# Substitutions in a minibinder against the bacterial ribonuclease P protein

The starting design was a 72-residue helical minibinder that laid its first two helices against the protein component of bacterial ribonuclease P.

Target sequence: MWRKPSGRKTKIPYDKMRQSLHTESLSKKERLTGAENFISVYKKGKRLKLPGLTIIITRNYLSYCRIGISAGRKIGGATKRNRAKRLIRELFRTNKRIFPAGHDLVFVPYKKFFHLDWNELKSNLVKAFDVSNRCE

Starting binder: MIEQVYDVLMQMAKVSSSKKVNDYIEDNLEFVNAVKDADEEERERKLKERLKILKKYLKKVKKEKAKKKGNQ

Backbone model:
């Protein structure tokens, strides 16, 4: 059974595959943390509006992306907010190549997010970032 | 007006890191995003009303922070 990355004190024997996924899922440096950083992205970032999901993006001048997730109360209760966060982290973790390096991204999901076709979402992301990066 | 909202929220973030204040900041960031989609007249009205509320809340947070230093 997988747990949050930072909460594990005891090694789980023979969970090498889960341990590998755990350590590579979303490193701490790839997480946008702190209210000041979120506000800065909201203030300076440009909006990529997709069905059910808005991504606010701004340059960070690092060699890697940092992602934050703003799943507000309008999306639903705590269970739905946590589900949205998990899905977005998985989306980023398993598709890092399509996200532009050196940027801070804040994902803002809406209720419609839970009804999206995942292949269609990925296609829309590729198109959105290609136009922004001039076909990168 | 939108920039004034962000400035007040930034001041809140610098004064308090409590979960309650951070949740409030997040809610208002989403408000700003949503209000950008409203027509211009409604957008200006909503932003003006919200800014008053935010400034009041900021004063409350500052007062609560000052009072909590009283472990004297």
């Amino acid at each position: 059974m997988w747990r949050k990355p930072s909460g594990r004190k005891t090694k789980i024997p023979y969970d090498k595959m889960r341990q590998s996924l755990h350590t590579e899922s979303l490193s701490k440096k790839e997480r946008l943390t702190g209210a000041e950083n979120f506000i800065s992205v909201y203030k300076k970032g440009k909006r990529l509006k997709l069905p059910g999901l808005t991504i606010i993006i701004t340059r960070n001048y690092l060699s890697y992306c940092r992602i934050g997730i703003s799943a507000g109360r309008k999306i639903g209760g705590a269970t739905k907010r946590n589900r949205a966060k998990r899905l977005i982290r998985e989306l980023f973790r398993t598709n890092k190549r399509i996200f532009p390096a050196g940027h801070d991204l804040v994902f803002v999901p809406y209720k419609k997010f839970f009804h999206l076709d995942w292949n269609e979402l990925k296609s829309n992301l590729v198109k959105a970032f290609d136009v922004s990066n001039r076909c990168e | 007006m939108i920039e004034q909202v962000y400035d007040v929220l930034m001041q809140m973030a610098k004064v308090s890191s409590s979960k309650k204040v951070n949740d409030y900041i997040e809610d208002n960031l989403e408000f700003v995003n949503a209000v950008k989609d409203a027509d211009e007249e409604e957008r200006e009205r909503k932003l003006k009303e919200r800014l008053k509320i935010l400034k009041k809340y900021l004063k409350k947070v500052k007062k609560e922070k000052a009072k909590k230093k009283g472990n004297q």

All structures and binding outcomes here came from prediction, with nothing measured.

Binder residues Y6, M10, I25 and L29 gathered around I39 on a target helix, with Y6 and L29 also meeting target Y42. A13 and K14 rested on target A35 and E36, while D7 and D37 formed salt bridges with target K43 and K49, respectively.

## M10S/K14G/I25K

In the starting binder, M10 lay against target E36 and I39, K14 against that same glutamate, and I25 against the isoleucine. The calculation strongly disfavored replacing all three, and no reliable pose emerged. Lost hydrophobic cover over target I39 is a plausible cause, although glycine may also have weakened helix 1.

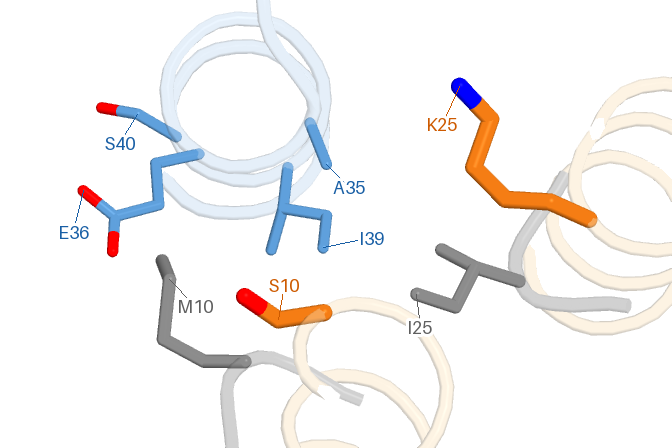
M10S and I25K near target A35, E36, I39 and S40, with old side chains gray, new ones orange and target residues blue. Throughout, dashed lines are the polar contacts of just the one model drawn; the text follows the consensus of the predictions, so the two can differ.

## K14H/L29Y/K36H

K14 touched target E36, L29 sat on target I39 and Y42, and K36 held its positive charge near target R47. This variant was disfavored relative to the start.

H14 and H36 hydrogen-bonded to target E36 and R47, respectively, and Y29 added contact with target F38. However, binder N33 lost its hold on target Y42 and R47, perhaps because the bulkier tyrosine shifted helix 2.

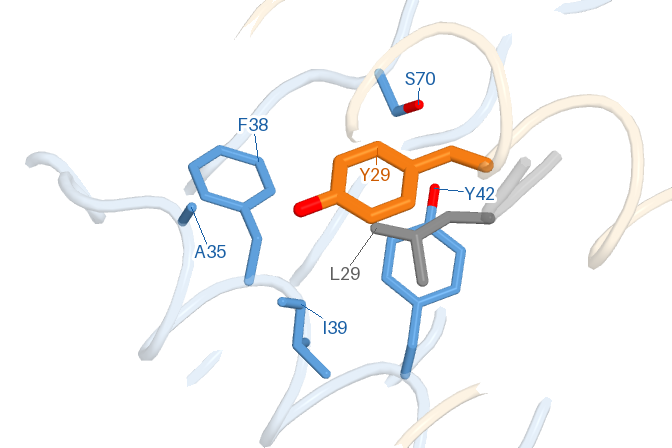
L29Y among target A35, F38, I39, Y42 and S70.

## E30L/N33Q

On helix 2, E30 hydrogen-bonded to the backbone of target G72, while N33 leaned on target Y42 and hydrogen-bonded to target R47. The calculation favored the substitutions, making this the best design so far.

L30 settled against target S70, Q33 kept the bond to target R47, and L29 gained contact with target F38. Leucine may have been easier to bury than glutamate, but neither substitution was tested alone.

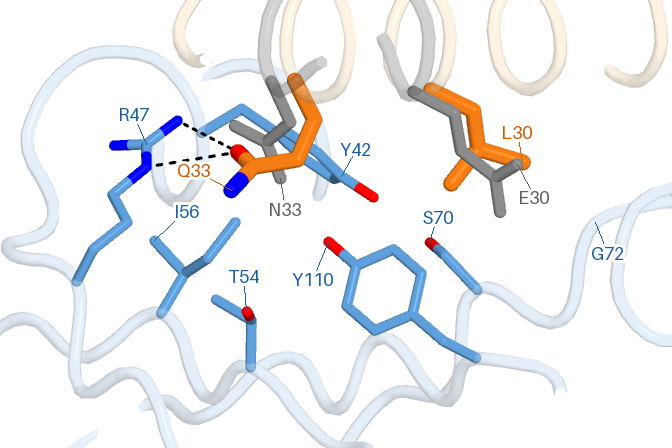
E30L and N33Q with target Y42, R47, S70, G72 and their neighbors.

## Y6A/K14H

With E30L/N33Q carried forward, Y6 rested on target Y42 and K43 and hydrogen-bonded to the target's R47 and Y42 backbone. K14 still touched target E36. Changing both was heavily disfavored.

A6 retained only target K43, and A13 came off target A35. H14 gained a hydrogen bond to target E36, which apparently could not offset losing the tyrosine's ring and hydroxyl.

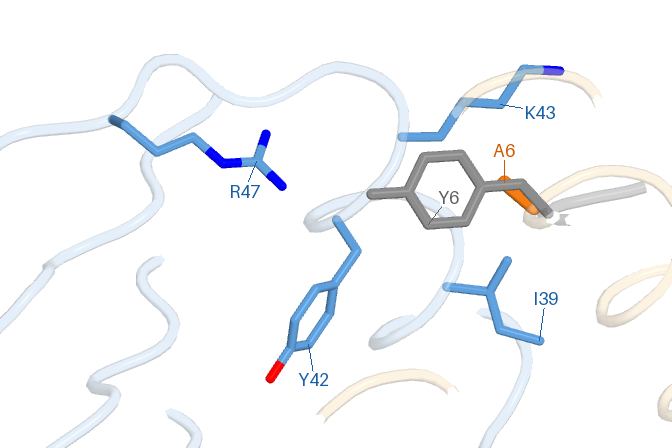
Y6A beside target I39, Y42, K43 and R47.

## A13L/I25T/A34V

A13 sat against target A35, I25 covered target A35 and I39, and A34 only grazed target K74. The variant was strongly disfavored and could not be placed with confidence. Leucine may have crowded a tight spot, while threonine offered less hydrophobic surface and valine generally suits helices less than alanine does.

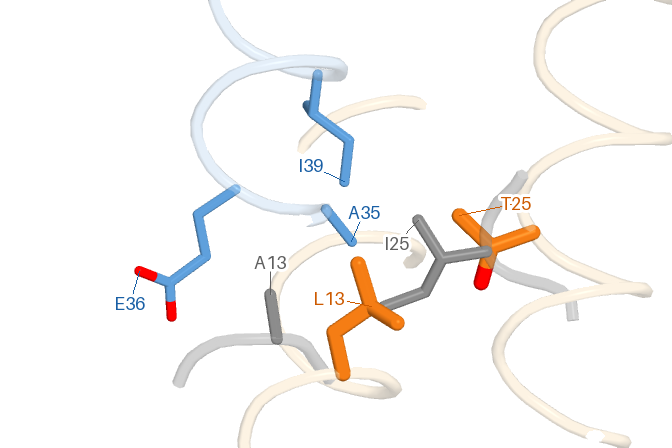
A13L and I25T near target A35, E36 and I39.

## K14E/E26D

K14 lay along target E36, whereas E26 now just brushed target I69, S70 and A71. The calculation disfavored this pair by a wide margin.

E14 put a negative charge beside target E36, and D26 remained in faint contact with target S70. Repulsion at position 14 is the likeliest explanation, though the shorter acid at 26 may have contributed.

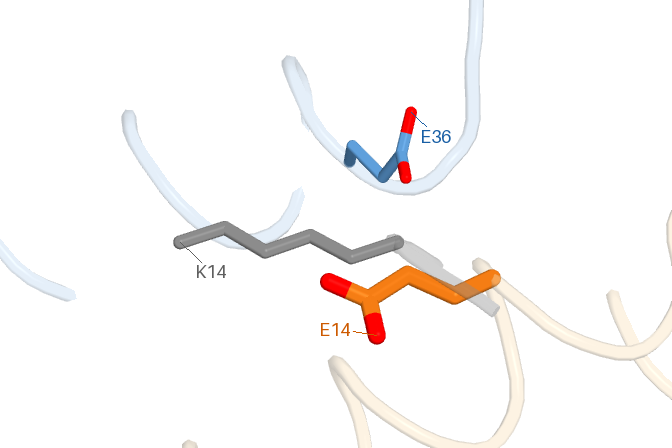
K14E next to target E36.

## L29K/L30F

L29 nestled against target F38, I39 and Y42, and L30 against target S70. Their replacement was sharply disfavored.

The binder adopted another pose, with F30 on target I39, Y42 and K43 and no lasting contact from K29. Burying lysine in the hydrophobic patch was probably too costly, leaving phenylalanine to occupy it.

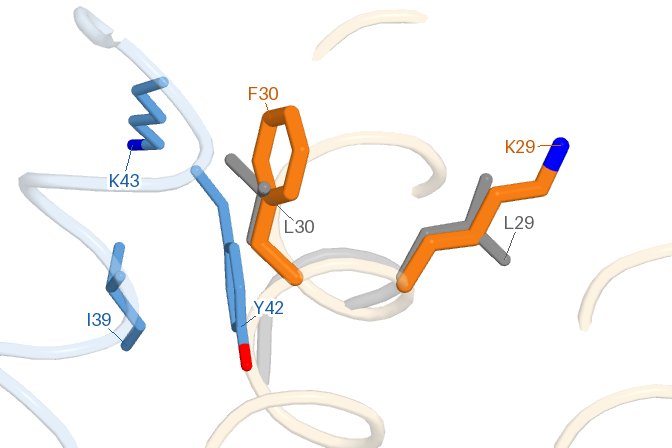
L29K and L30F in overlaid binders, with target I39, Y42 and K43.

## Y6Q/L9F/L29K

Y6 engaged target Y42, K43 and R47, L9 touched target I39, and L29 filled the hydrophobic patch. This combination was strongly disfavored by the calculation.

The pose changed, and none of the new side chains held a consistent contact. Both variants containing L29K thus moved, suggesting that charge fits poorly there.

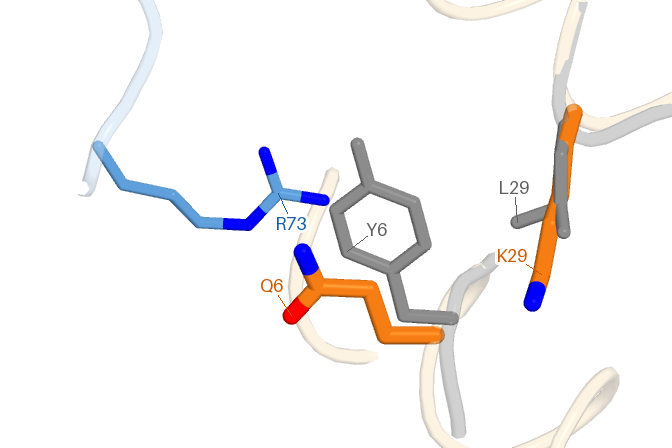
Y6Q and L29K in overlaid binders, with target R73.

## K14T/L29D/D37N

K14 met target E36, L29 met target F38, I39 and Y42, and D37 paired with target K49. The calculation heavily disfavored the variant and found no dependable pose. Aspartate would be expensive to strip of water in that nonpolar patch, and neutral asparagine could not preserve the salt bridge.

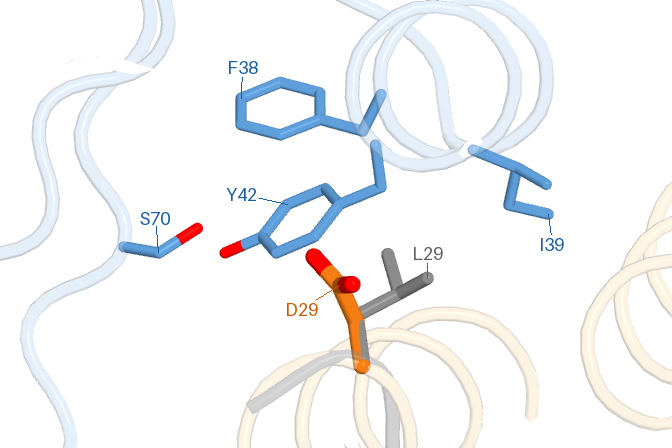
L29D overlaid on the earlier pose, beside target F38, I39, Y42 and S70.

## Y6Q/M10L/A13M

Along helix 1, Y6 contacted target Y42, K43 and R47, M10 covered target E36 and I39, and A13 faced target A35. These substitutions were strongly disfavored, leaving the binder's placement uncertain. Losing the aromatic ring or enlarging position 13 could each explain this, so little can be concluded about M10L.

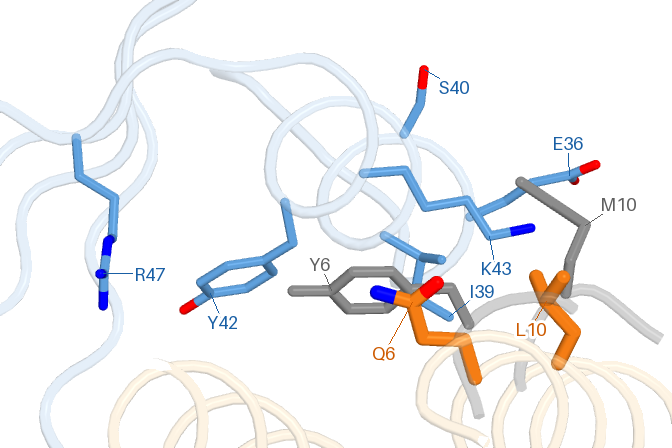
Y6Q and M10L facing target E36, I39, S40, Y42, K43 and R47.

## L9K/N22D

L9 rested on target I39, while N22 skimmed target A35. The pair was disfavored by a large margin, with no trustworthy pose. Both substitutions brought charge near nonpolar target residues, and L9K seems the likelier cause because leucine had made the firmer contact.

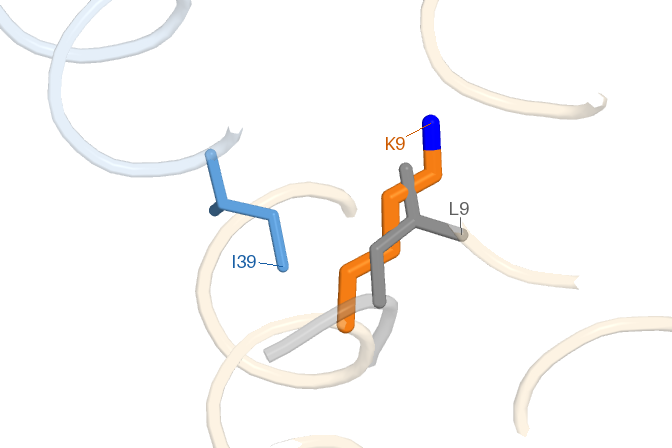
L9K beside target I39.

## N22L/L29Y/Q33H

N22 lay at the edge of target A35, L29 occupied the patch around target I39, and Q33 hydrogen-bonded to target R47. The calculation strongly disfavored this set and gave no convincing arrangement. Tyrosine may again have been too large at 29, and histidine may not have reproduced glutamine's hydrogen bond.

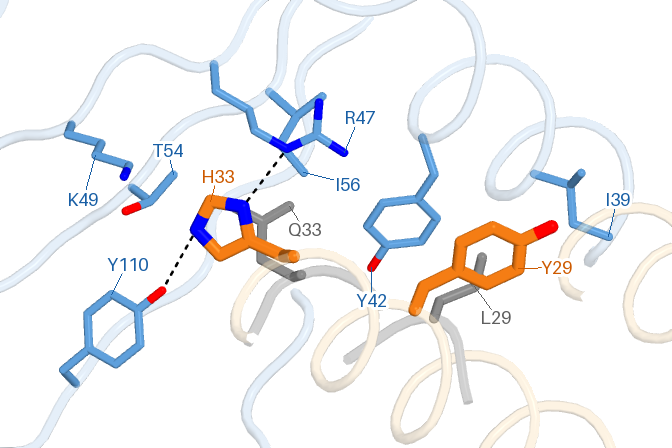
L29Y and Q33H with target I39, Y42, R47, K49 and nearby residues.

## E26R/L29Q

E26 lightly touched target I69, S70 and A71, and L29 pressed on target F38, I39 and Y42. The resulting variant was heavily disfavored.

The binder sat differently, with neither new residue steadily engaged. Even a neutral polar side chain may be unsuitable at 29, although the charge reversal at 26 confounds that reading.

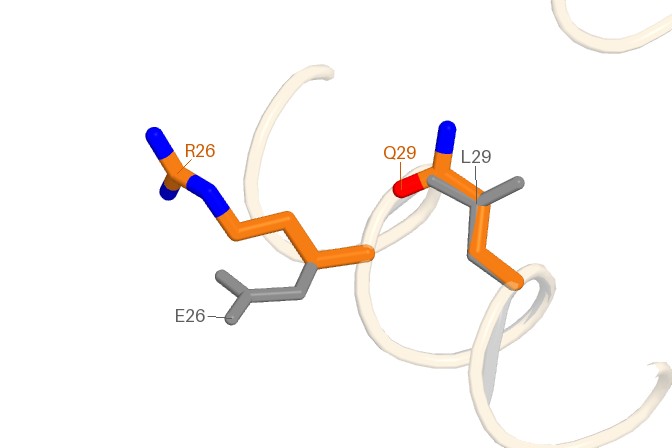
E26R and L29Q in overlaid binders, with no target residue close enough to draw.

## I25L/L29I

I25 covered target A35 and I39, next to L29 on target F38, I39 and Y42. Exchanging these isomers was strongly disfavored by the calculation.

L25 only grazed target A35, and I29 no longer reached target F38. Helix 2 gained contacts farther along, but Y6 lost its hydrogen bonds and L9 left target I39. This suggests that side-chain branching mattered here as well as hydrophobicity.

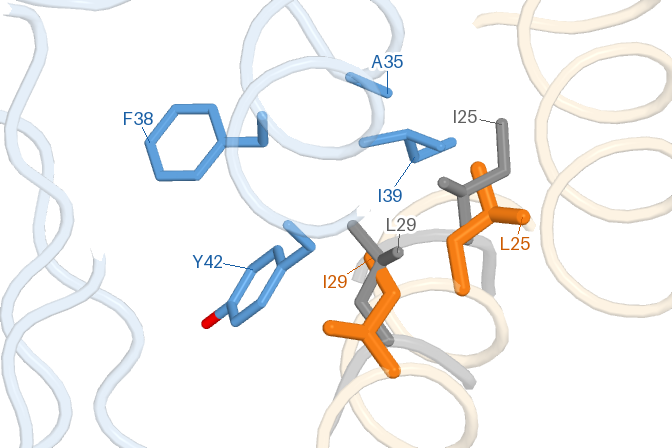
I25L and L29I against target A35, F38, I39 and Y42.

## E26D/L30V/D37R

E26 brushed the target around S70, L30 lay on that serine, and D37 formed a salt bridge with target K49. The calculation disfavored this variant.

D26 gained a hydrogen bond to target S70, but V30 made only glancing contacts and R37 scarcely reached target Y110. Looser packing and the lost salt bridge probably outweighed the gain.

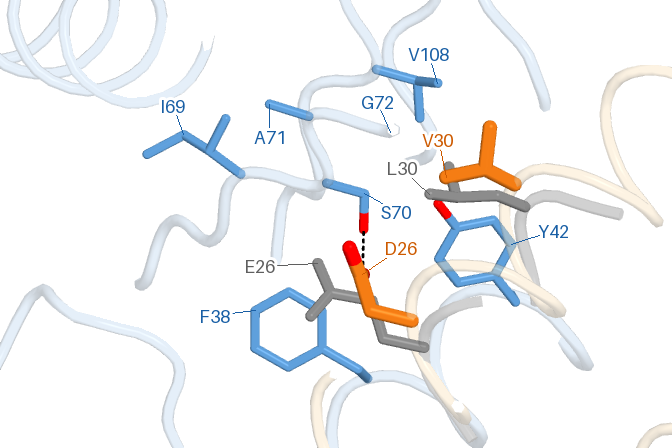
E26D and L30V near target Y42, I69, S70, A71, G72 and their neighbors.

## Y24F/K52P/L54I

Y24 on helix 2, and K52 and L54 on helix 3, had no regular contact with the target. The variant was favored by the calculation and became the best design so far.

The new residues also stayed off the interface. Elsewhere, Q33 gained packing on target Y42, and target R47 lost its hydrogen bond to Y6 while gaining contact with K36 and a salt bridge with D37. The binder's helices may have repacked, but the contacts do not establish a cause, and proline usually disrupts helices.

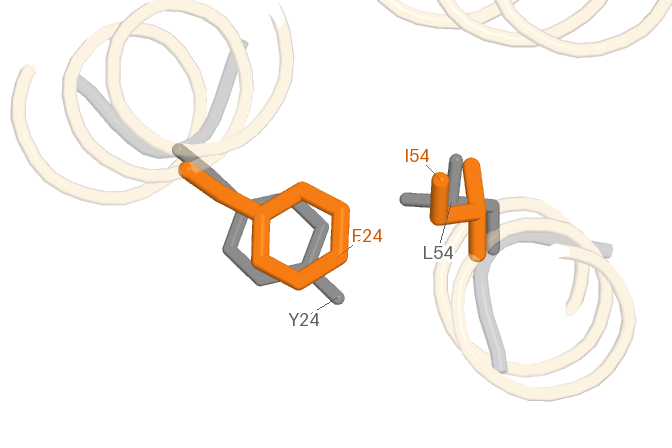
Y24F and L54I, with no target residue close enough to draw.

## M12I/D39P

With Y24F/K52P/L54I also carried forward, neither M12 in helix 1 nor the binder's loop residue D39 steadily touched the target. The calculation was essentially indifferent to replacing them, and the substitutions were not kept. Both positions remained off the interface, which may explain the tolerance, although L9 lost contact with target I39.

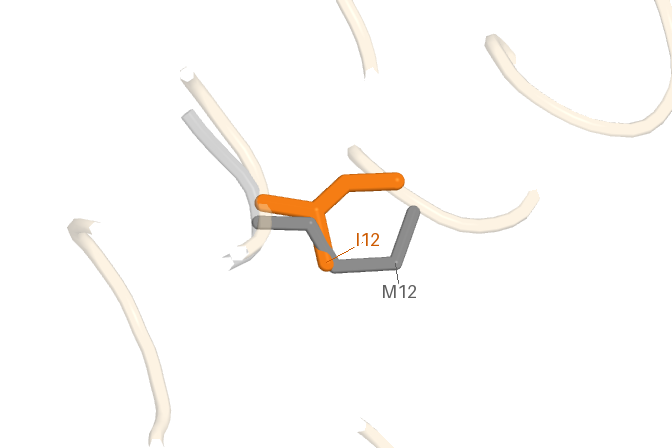
M12I, with no target residue in drawing range.

## K62R/K69G

Both lysines belonged to helix 3 and lacked persistent target contacts. This variant was neither favored nor disfavored to any real degree, so the best design so far stood. The contacts were unchanged, as might be expected for positions away from the binding face.

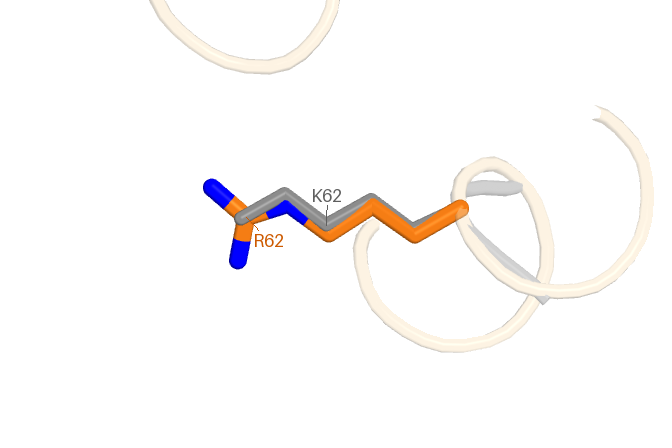
K62R, with no target residue near enough to show.

## Y6V/A13L/D37E

Y6 lay on target Y42 and K43 and bonded to the former's backbone, A13 touched target A35, and D37 bridged target R47 and K49. The calculation strongly disfavored the changes, and no reliable pose remained. Valine lacks tyrosine's reach and hydroxyl, and leucine may again have crowded position 13. The effect of D37E could not be separated.

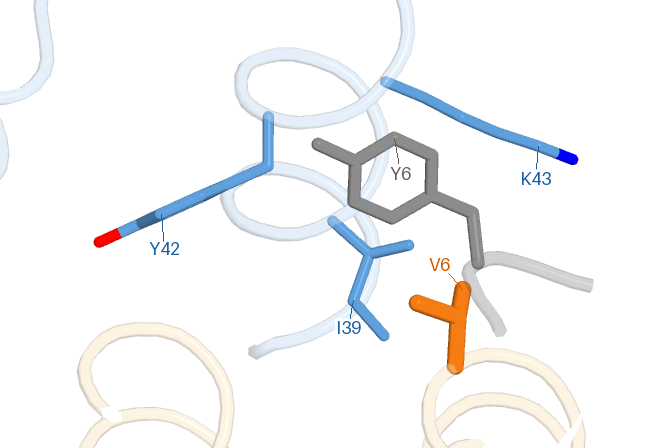
Y6V near target I39, Y42 and K43.

## The final design: Y24F/E30L/N33Q/K52P/L54I

The best design overall combined E30L/N33Q with Y24F/K52P/L54I. It was strongly favored over the start, and its interface was predicted with confidence.

Final binder: MIEQVYDVLMQMAKVSSSKKVNDFIEDNLLFVQAVKDADEEERERKLKERLPIIKKYLKKVKKEKAKKKGNQ

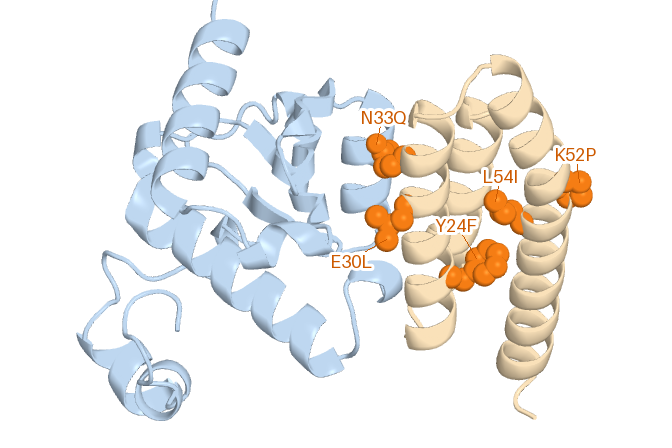
The final complex, with the target pale blue, the binder pale orange and side chains that differ from the start as orange spheres.

## What this target wants from a binder

The predictions favored a closely fitted hydrophobic surface over target A35, I39 and Y42, supplied by binder L9, M10, I25 and L29, with a small alanine at 13. Beside these, they favored tyrosine at 6, which could both pack against target Y42 and hydrogen-bond to its backbone. Every variant that replaced Y6, A13, I25 or L29 was disfavored, though always alongside other substitutions.

Around that core, the favored design matched the target's basic residues with acids: D7 with target K43, D27 with target R73, and D37 with target R47 and K49. It also kept K14 beside target E36. Leucine at 30 and glutamine at 33 were favored as a pair, with Q33 reaching target Y42 and R47.

The predictions argued against charged or polar residues in the core, extra bulk at 13 or 29, altered branching at 25 and 29 together, an acid at 14, and losing the acid at 37. Positions away from the interface were more tolerant, and one set of substitutions there was favored for reasons the contacts left unclear.